# Fitting a helical minibinder to a NUMOD4 domain-containing protein

The target is a NUMOD4 domain-containing protein, possibly just one domain of it. The site under the starting binder, a 91-residue helical miniprotein, spans parts of the target's N-terminal half and helices near its C-terminus.

Target sequence: MDVGMIWIQITEYPNYAVSEDGEVKNISRGRLLTPHIDRDGYVIYTLYNKGKPKKLKAHRLVAQYHLDLPDNWENLPVNHKDGDKQNNHKSNVEWSTILENNRHARINGLTTDALTVEQVWEIRSLLIQGRSNTEIAKIYKVDQSTISNIKTGRTWNYV

Starting binder: SKYKKRIDILKVILKQIKELAKSTEAEIQKLAARYILLFIRRSRKLYKELDKIKDEEERKALLQMKKEYVEAHKKVWANFQKRLKEEEENQ

Modelled complex:
């Protein structure tokens, strides 16, 4: 099992989890499921709950569990960015939305002179993961020293 | 309610965070940090809209989950800082 891989339990099929690259495992047995490819080229897993099977598309599982859920997600298609229906890594799948994401993605009019507590917790998580001070500073638009001070506990120590 | 799926996903993520945070092993704590970041980002809108959630049990679950993930995060962070300090002393 890859220690660094994110697996999220499928809420309606609790004995299964989906990875960020679109694999599905049986939790109790500790093994990967073998998918089926449908007529349209989509990767399909058959999952059981209380003995009842359901065929689920891998790209939709990845979108539900590894991407943010947009409003009305149940009615939205999921697209493969590179057109390869067998590439279900979270970086290659996206919810098909016409109006909602374009406007929200452009809005970044916050002033970043001071970090919020939530942003400090995000920065800490990235530091624990081994991301560099320079990379994190670029993401949050702060000086590298701001990140270094958080890392050493010089600032934000009581948060 | 329209929040149920999102709350249910957050519950399974939090369960994983709490289990991983029990370990002091560095690679497991890196994985814990990845799940913590995922929780923060997935829950952001939901906590902003907390006052709009009419179901009392959903509000209580979200408040409890916030307490639990913050506690797990503090534990993982403290262990990280301890390792950094020990590495500096050994060099």
């Amino acid at each position: 099992m890859d220690v660094g891989m994110i697996w999220i339990q499928i809420t309606e099929y609790p004995n299964y989890a989906v990875s960020e690259d679109g694999e599905v495992k049986n939790i109790s047995r500790g093994r990967l499921l073998t998918p089926h490819i449908d007529r349209d080229g989509y990767v399909i897993y058959t999952l059981y709950n209380k003995g009842k099977p359901k065929k689920l598309k891998a790209h939709r599982l990845v979108a539900q569990y590894h991407l943010d859920l947009p409003d009305n997600w149940e009615n939205l298609p999921v697209n493969h960015k590179d057109g390869d229906k067998q590439n279900n890594h979270k970086s290659n799948v996206e919810w098909s939305t016409i109006l909602e994401n374009n406007r929200h993605a452009r809005i970044n009019g916050l002033t970043t002179d001071a970090l919020t507590v939530e942003q400090v917790w995000e920065i800490r998580s990235l530091l624990i993961q081994g991301r560099s001070n320079t990379e994190i500073a670029k993401i949050y638009k702060v000086d590298q020293s701001t990140i270094s001070n958080i890392k050493t506990g010089r600032t934000w120590n009581y948060v | 309610s329209k929040y149920k799926k999102r709350i249910d996903i957050l519950k399974v993520i939090l369960k994983q965070i709490k289990e991983l945070a029990k370990s002091t092993e560095a690679e497991i704590q890196k994985l814990a940090a990845r799940y913590i970041l995922l929780f923060i980002r997935r829950s952001r809108k939901l906590y902003k809209e907390l006052d709009k959630i009419k179901d009392e049990e959903e509000r209580k679950a979200l408040l409890q989950m916030k307490k639990e993930y913050v506690e797990a995060h503090k534990k993982v962070w403290a262990n990280f800082q301890k390792r950094l300090k020990e590495e500096e002393e050994n060099q």

All structures and outcomes here are computed predictions, with no measured affinities behind them. Each variant is built from the running best, initially the starting binder, and compared with it. Changes are always made in the binder.

## The second and third helices

Q: Arg42 forms a salt bridge with target Asp68 and hydrogen-bonds to nearby backbone, while His73 rests on target Trp121 and Arg124. Do isoleucine in place of Arg42 and methionine in place of His73 make a better binder?

A: No, predicted binding is about the same, and neither change is kept. Ile42 only grazes the target, and Met73 retains target Trp121 alone. The arginine's polar contacts may be worth less than they appear.

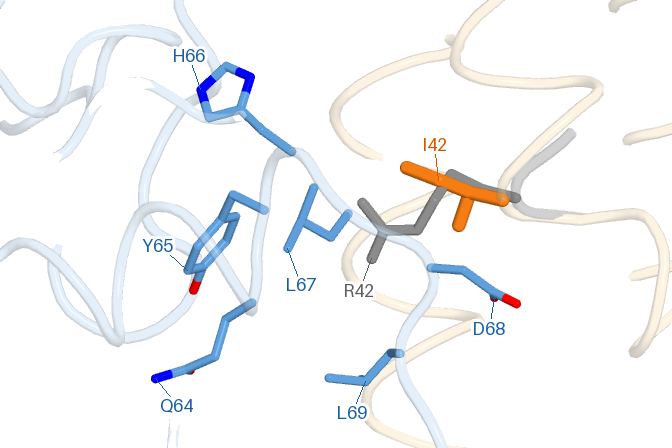
Isoleucine (orange) in place of Arg42 (gray), with target residues Gln64 through Leu69 (blue). Only one of the repeated predictions is pictured each time, with dashes for its possible hydrogen bonds; only those that persist from model to model count as bonds in the text.

Q: Arg34 hydrogen-bonds to the target's Gly4 backbone, touches its Ile6 and Gln129, and pairs with its Glu20 near its Lys90. Would lysine in place of Arg34 hurt binding?

A: No, likely no real effect, so arginine stays. Lysine loses both the salt bridge and the close approach to target Lys90's like charge, effects that may cancel.

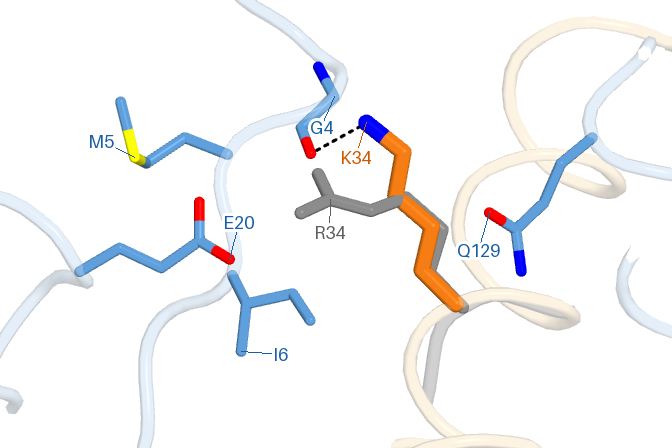
Lysine in place of Arg34, with target Gly4, Ile6, Glu20 and Gln129.

Q: Trp77 lies against target Arg124, Leu127, Ile128, Ile150 and Lys151. Assume aspartate in place of Trp77. Is binding predicted to drop?

A: Yes, sharply, and tryptophan stays. No reliable bound structure emerges. A short, charged side chain probably cannot cover this largely nonpolar patch, and burying it would mean stripping away tightly held water.

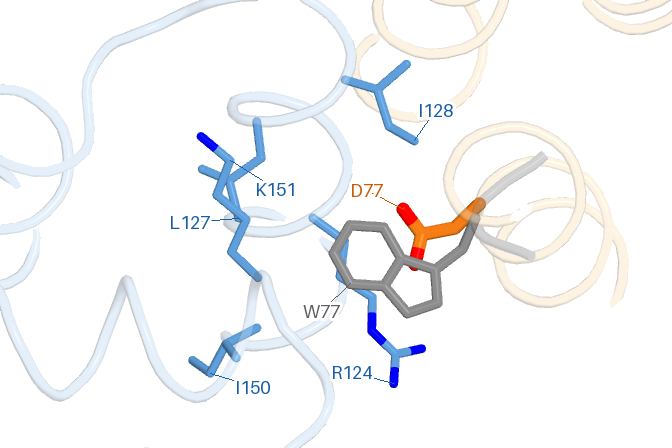
Aspartate in place of Trp77, overlaid on the earlier pose, with target Arg124, Leu127, Ile128, Ile150 and Lys151.

Q: Arg42 still engages target Asp68 and the neighboring backbone. Does isoleucine in place of Arg42, by itself, make a better binder?

A: No, it is predicted to be little different and is not kept. Ile42 touches target Asp68 without any polar bonding, suggesting that the arginine's network is dispensable.

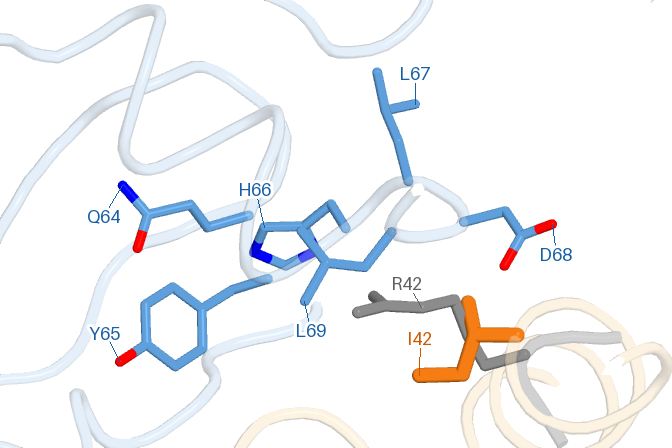
Isoleucine in place of Arg42, with target Gln64 through Leu69.

Q: Arg42 has those same partners, and Phe80 contacts target Leu127, Ile128 and Lys151. Would valine in place of Arg42, with tyrosine in place of Phe80, hurt binding?

A: No, it is predicted to help, and this becomes the running best. Val42 makes no lasting contact. Tyr80 packs against target Leu127 and Ile128 and hydrogen-bonds to the former's backbone. Binder His73 and Gln81 gain hydrogen bonds to target Arg124 and the target's Lys151 backbone, respectively. Tyrosine's hydroxyl plausibly contributes, but neither change is tested alone.

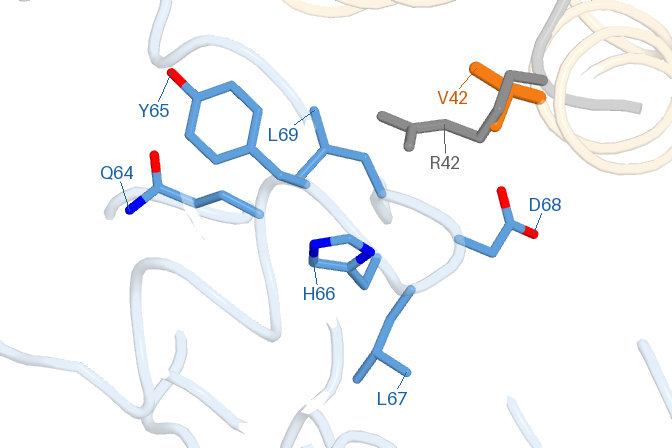
Valine in place of Arg42, with target Gln64 through Leu69.

## Around target Trp121 and the N-terminal contacts

Q: Gln29 grazes target Ile128, Leu31 touches target Gly4, and Ile40 sits against target Glu118, Trp121 and Glu122. Assume methionine in place of Gln29, glutamate in place of Leu31 and methionine in place of Ile40. Is binding predicted to drop?

A: Yes, it is, and the variant is set aside. The modelled complex is too uncertain for its contacts to identify a cause.

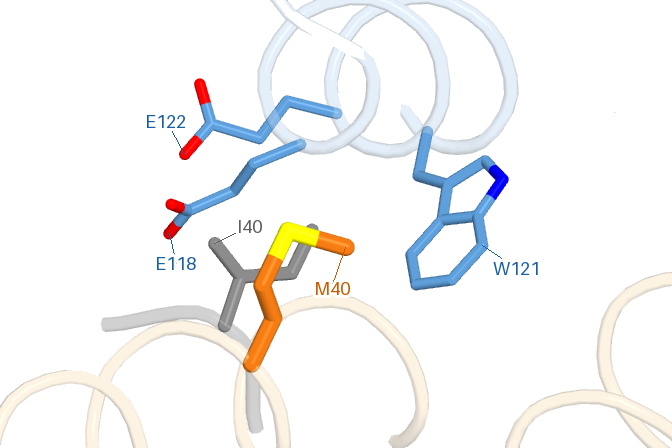
Methionine in place of Ile40, with target Glu118, Trp121 and Glu122.

Q: Ile40 and Tyr69 both touch target Trp121. Do methionine in place of Ile40 and leucine in place of Tyr69 make a better binder?

A: No, a worse one is predicted, so the running best stands. Met40 keeps isoleucine's partners, Leu69 has no stable contact, and binder His73 loses target Arg124. The third helix may sit less well in this combination, though neither change can be singled out.

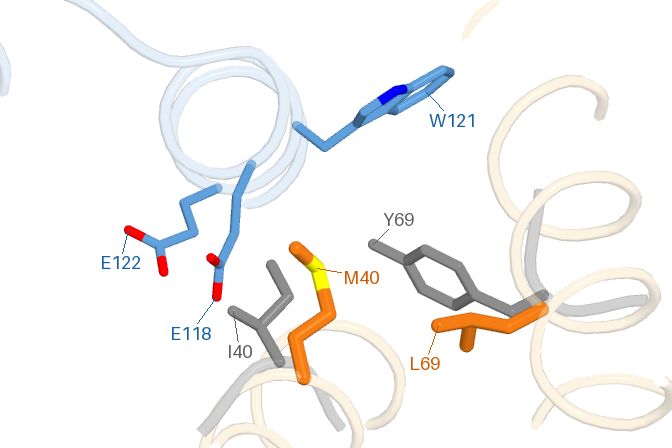
Methionine in place of Ile40 and leucine in place of Tyr69, with target Glu118, Trp121 and Glu122.

Q: Leu37 contacts target Glu122 and Ser125, Ile40 lies by target Trp121, and His73 hydrogen-bonds to target Arg124. Would valine in place of Leu37, methionine in place of Ile40 and glutamine in place of His73 hurt binding?

A: Yes, they are predicted to hurt and are not adopted. The binder cannot be placed reliably. Valine is shorter than leucine and less suited to helices, which may contribute.

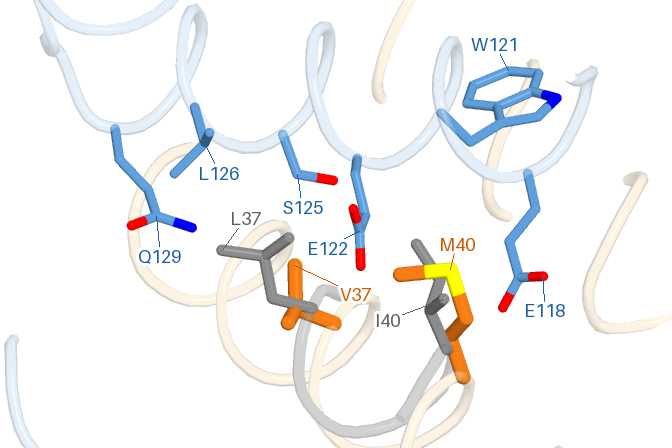
Methionine in place of Ile40 and valine in place of Leu37, with target Glu118, Trp121, Glu122 and Ser125.

Q: Lys5 pairs with target Glu12 and hydrogen-bonds to target Gln64 and Tyr65. Ala33 nestles against target Ser125, Ile128 and Gln129, and Arg41 skims target Asp68. Assume glutamine in place of Lys5, valine in place of Ala33 and tyrosine in place of Arg41. Is binding predicted to drop?

A: Yes, a drop is predicted, and none is kept. Gln5 and Tyr41 find no steady partners. Val33 keeps alanine's neighbors, but the binder shifts and its Leu37 and Ile40 lose some packing. Extra bulk at position 33 may push the helices apart.

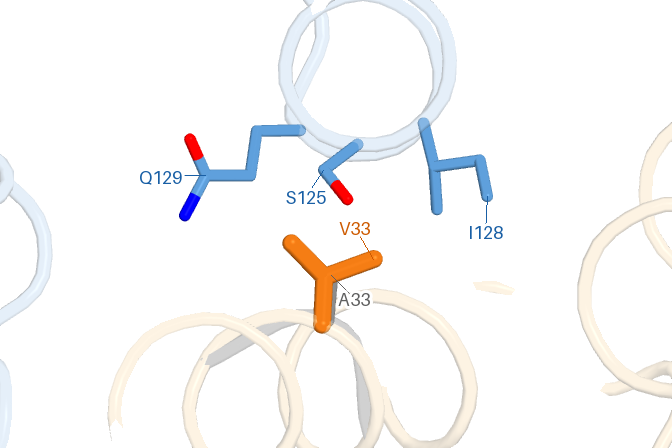
Valine in place of Ala33, with target Ser125, Ile128 and Gln129 and the old binder overlaid on the new pose.

Q: Lys5 pairs with target Glu12, Leu31 meets target Gly4, and Arg34 pairs with target Glu20. Do asparagine in place of Lys5, tyrosine in place of Leu31 and lysine in place of Arg34 make a better binder?

A: No, predicted binding is worse, and the variant is dropped. There is no dependable structure to inspect. Lys34 alone is about neutral in the starting binder, so suspicion leans toward the other changes.

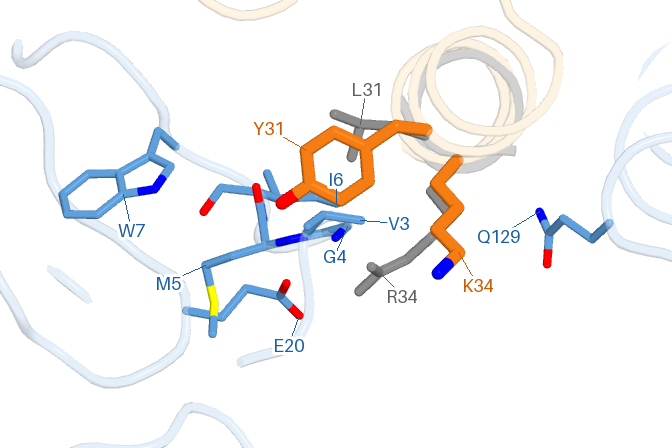
Lysine in place of Arg34 and tyrosine in place of Leu31, overlaid on the earlier pose, with target Val3 through Trp7, Glu20 and Gln129.

Q: Lys60 has no regular target partner, while His73 touches target Trp121 and hydrogen-bonds to target Arg124. Would glutamate in place of Lys60 and glutamine in place of His73 hurt binding?

A: Yes, they are expected to hurt, leaving the running best unchanged. Glu60 stays off the interface, and Gln73 keeps only target Trp121, around which the packing rearranges. The contacts cannot separate the effect of the charge reversal from that of the lost bond.

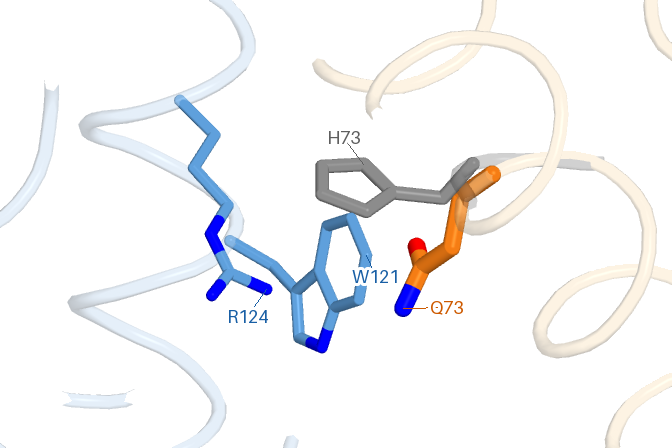
Glutamine in place of His73, with target Trp121 and Arg124.

Q: Val12 touches target Ile8 and Gln9, Ile40 meets target Glu118, Trp121 and Glu122, and His73 bonds to target Arg124. Assume asparagine in place of Val12, methionine in place of Ile40 and glutamine in place of His73. Is binding predicted to drop?

A: No, it is predicted to rise, and all three carry forward. Asn12 disengages, while Met40 and Gln73 touch target Trp121, joined by binder Lys74 and Trp77. Repacking around that ring may help, but Met40 and Gln73 also occur in poorer variants, so their value seems to depend on context.

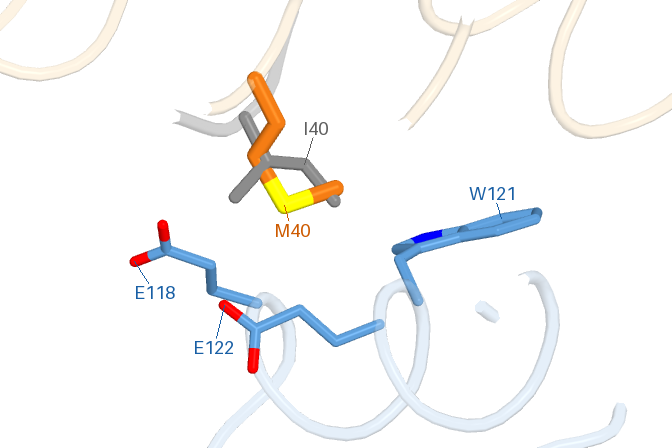
Methionine in place of Ile40, with target Glu118, Trp121 and Glu122.

## Along the target helix from Glu118 to Gln129

Q: Ala33 fits against target Ser125, Ile128 and Gln129, and Ile36 brushes target Ser125. Do leucine in place of Ala33 and methionine in place of Ile36 make a better binder?

A: No, a far worse one is predicted, and both are discarded. No trustworthy complex results. As with valine, crowding at position 33 is plausible, although Met36 could contribute.

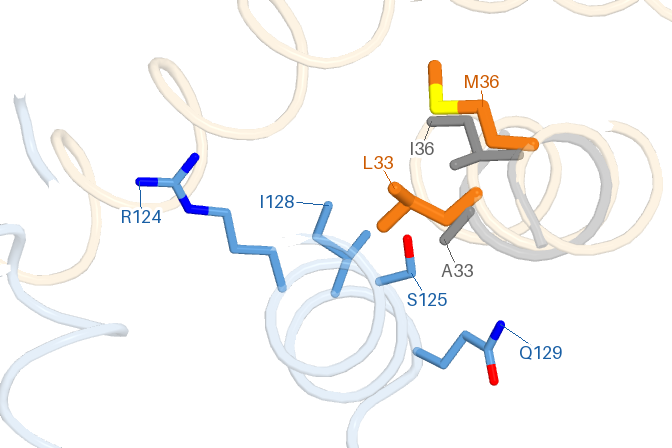
Leucine in place of Ala33 and methionine in place of Ile36, overlaid on the earlier pose, with target Arg124, Ser125, Ile128 and Gln129.

Q: Asn12 and Arg83 lack stable target contacts, while Leu37 rests on target Glu122 and Ser125. Would valine in place of Asn12, valine in place of Leu37 and tyrosine in place of Arg83 hurt binding?

A: Yes, the predicted loss is large, and none is retained. Val12 regains its earlier partners, Tyr83 finds none, and Val37 scarcely reaches the target. Binder Met40 loses target Trp121, and binder Arg44 loses its salt bridge to target Glu122. Shortening residue 37 may loosen this whole stretch.

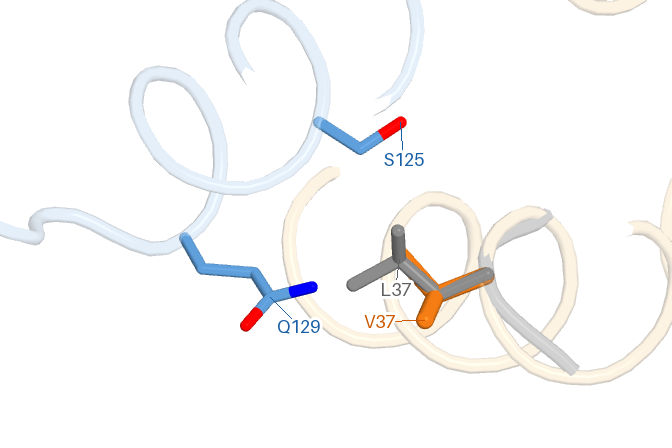
Valine in place of Leu37, with target Ser125 and Gln129 and the old binder overlaid on the new pose.

Q: Leu37 touches target Glu122 and Ser125, and Arg44 forms salt bridges with target Glu118 and Glu122. Assume threonine in place of Leu37 and tyrosine in place of Arg44. Is binding predicted to drop?

A: Yes, it is predicted to fall, so the running best holds. Thr37 hydrogen-bonds to target Gln129, and Tyr44 leans on target Arg103 and Arg106. These gains apparently do not repay the lost packing and charge pairing.

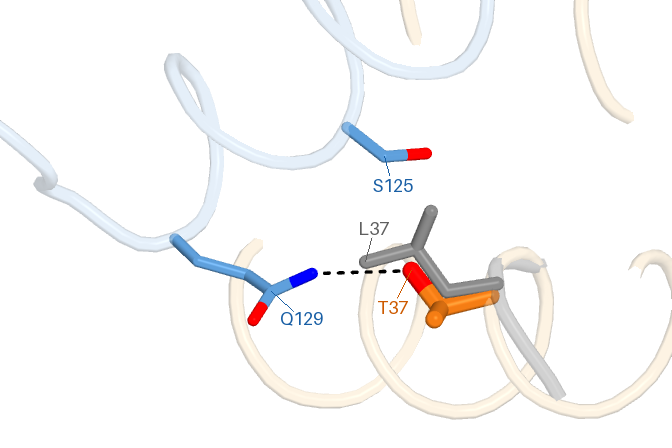
Threonine in place of Leu37, with target Ser125 and Gln129 and the old binder overlaid on the new pose.

Q: Tyr69 no longer touches the target consistently. Does leucine in place of Tyr69, alone, make a better binder?

A: Yes, it is predicted to, and it is kept. Leu69 also lacks a steady partner, so direct contacts do not explain the gain. Binder Leu37, Val76 and Tyr80 pick up target Leu126, Ile128 and Lys151, respectively, while other contacts lapse. Given leucine's earlier showing alongside Met40, the benefit is probably indirect and dependent on context.

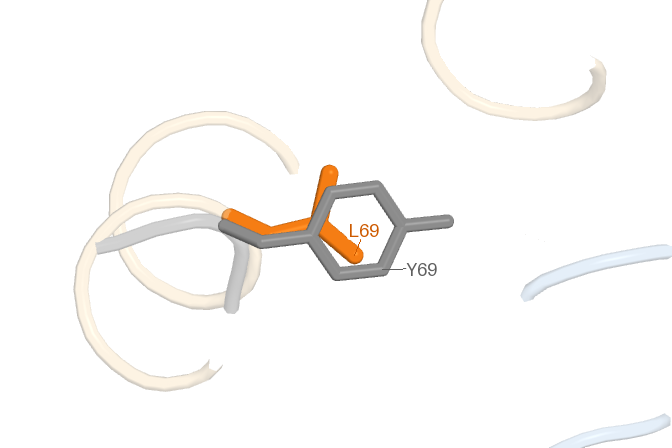
Leucine in place of Tyr69, with the old binder overlaid on the new pose and no target residue near enough to draw.

Q: Gln29 lightly touches target Ile128, and Arg34 now contacts only target Gln129. Would methionine in place of Gln29 and asparagine in place of Arg34 hurt binding?

A: No, they are predicted to help, and both are kept. The binder shifts, Asn34 hydrogen-bonds to target Gln129, and binder Gln81 regains the target's Lys151 backbone. Met29 only skims target Ile128. A compact amide may suit the target's glutamine better than a long arginine does, but the two changes share the credit.

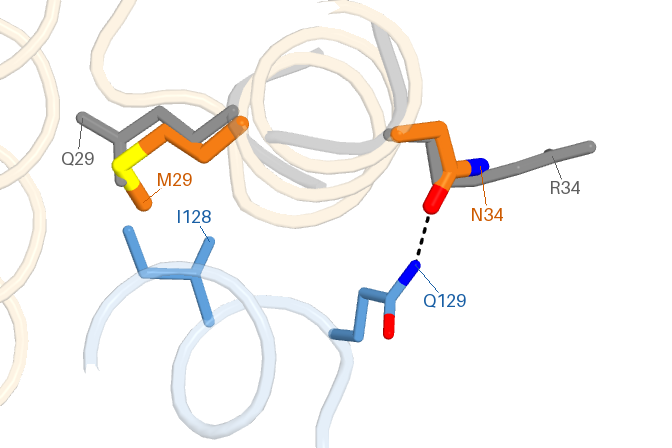
Asparagine in place of Arg34 and methionine in place of Gln29, with target Ile128 and Gln129 and the old binder overlaid on the new pose.

## The whole interface

This last variant is the best overall, predicted to bind far better than the start through a confidently modelled interface. It carries Asn12, Met29, Asn34, Met40, Val42, Leu69, Gln73 and Tyr80.

Final binder: SKYKKRIDILKNILKQIKELAKSTEAEIMKLAANYILLFMRVSRKLYKELDKIKDEEERKALLQMKKELVEAQKKVWANYQKRLKEEEENQ

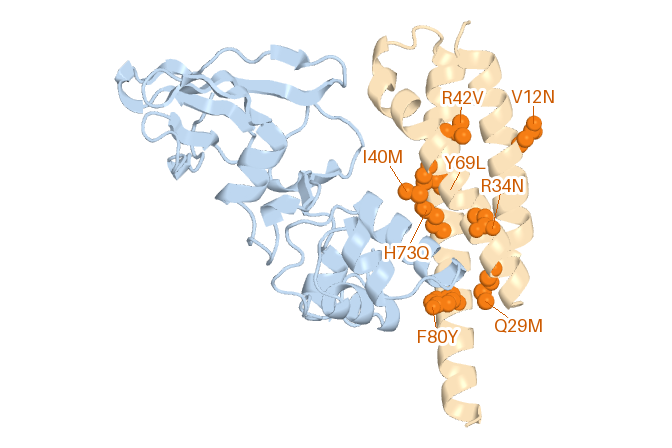
The final complex, with the target pale blue, the binder pale orange and side chains that differ from the start as orange spheres.

The predictions favor a binder whose second and third helices grip the target's C-terminal helices. The initial contacts with the target's N-terminal half are absent from the final interface.

On the binder's third helix, they favor a large aromatic at 77, covering the patch around target Leu127, Ile128 and Ile150. Tyr80 and Leu84 extend that packing, Gln81 hydrogen-bonds to the target's Lys151 backbone, and Gln73 and Lys74 lie against target Trp121.

On the second helix, they favor a small alanine at 33, an amide at 34 for target Gln129, long nonpolar side chains at 37 and 40, and a positive charge at 44 facing target Glu118 and Glu122.

The clearest thing to avoid is aspartate at binder position 77. Added bulk at 33, a shorter branched residue at 37 and loss of the charge at 44 also look unfavorable, although that evidence comes only from combined changes.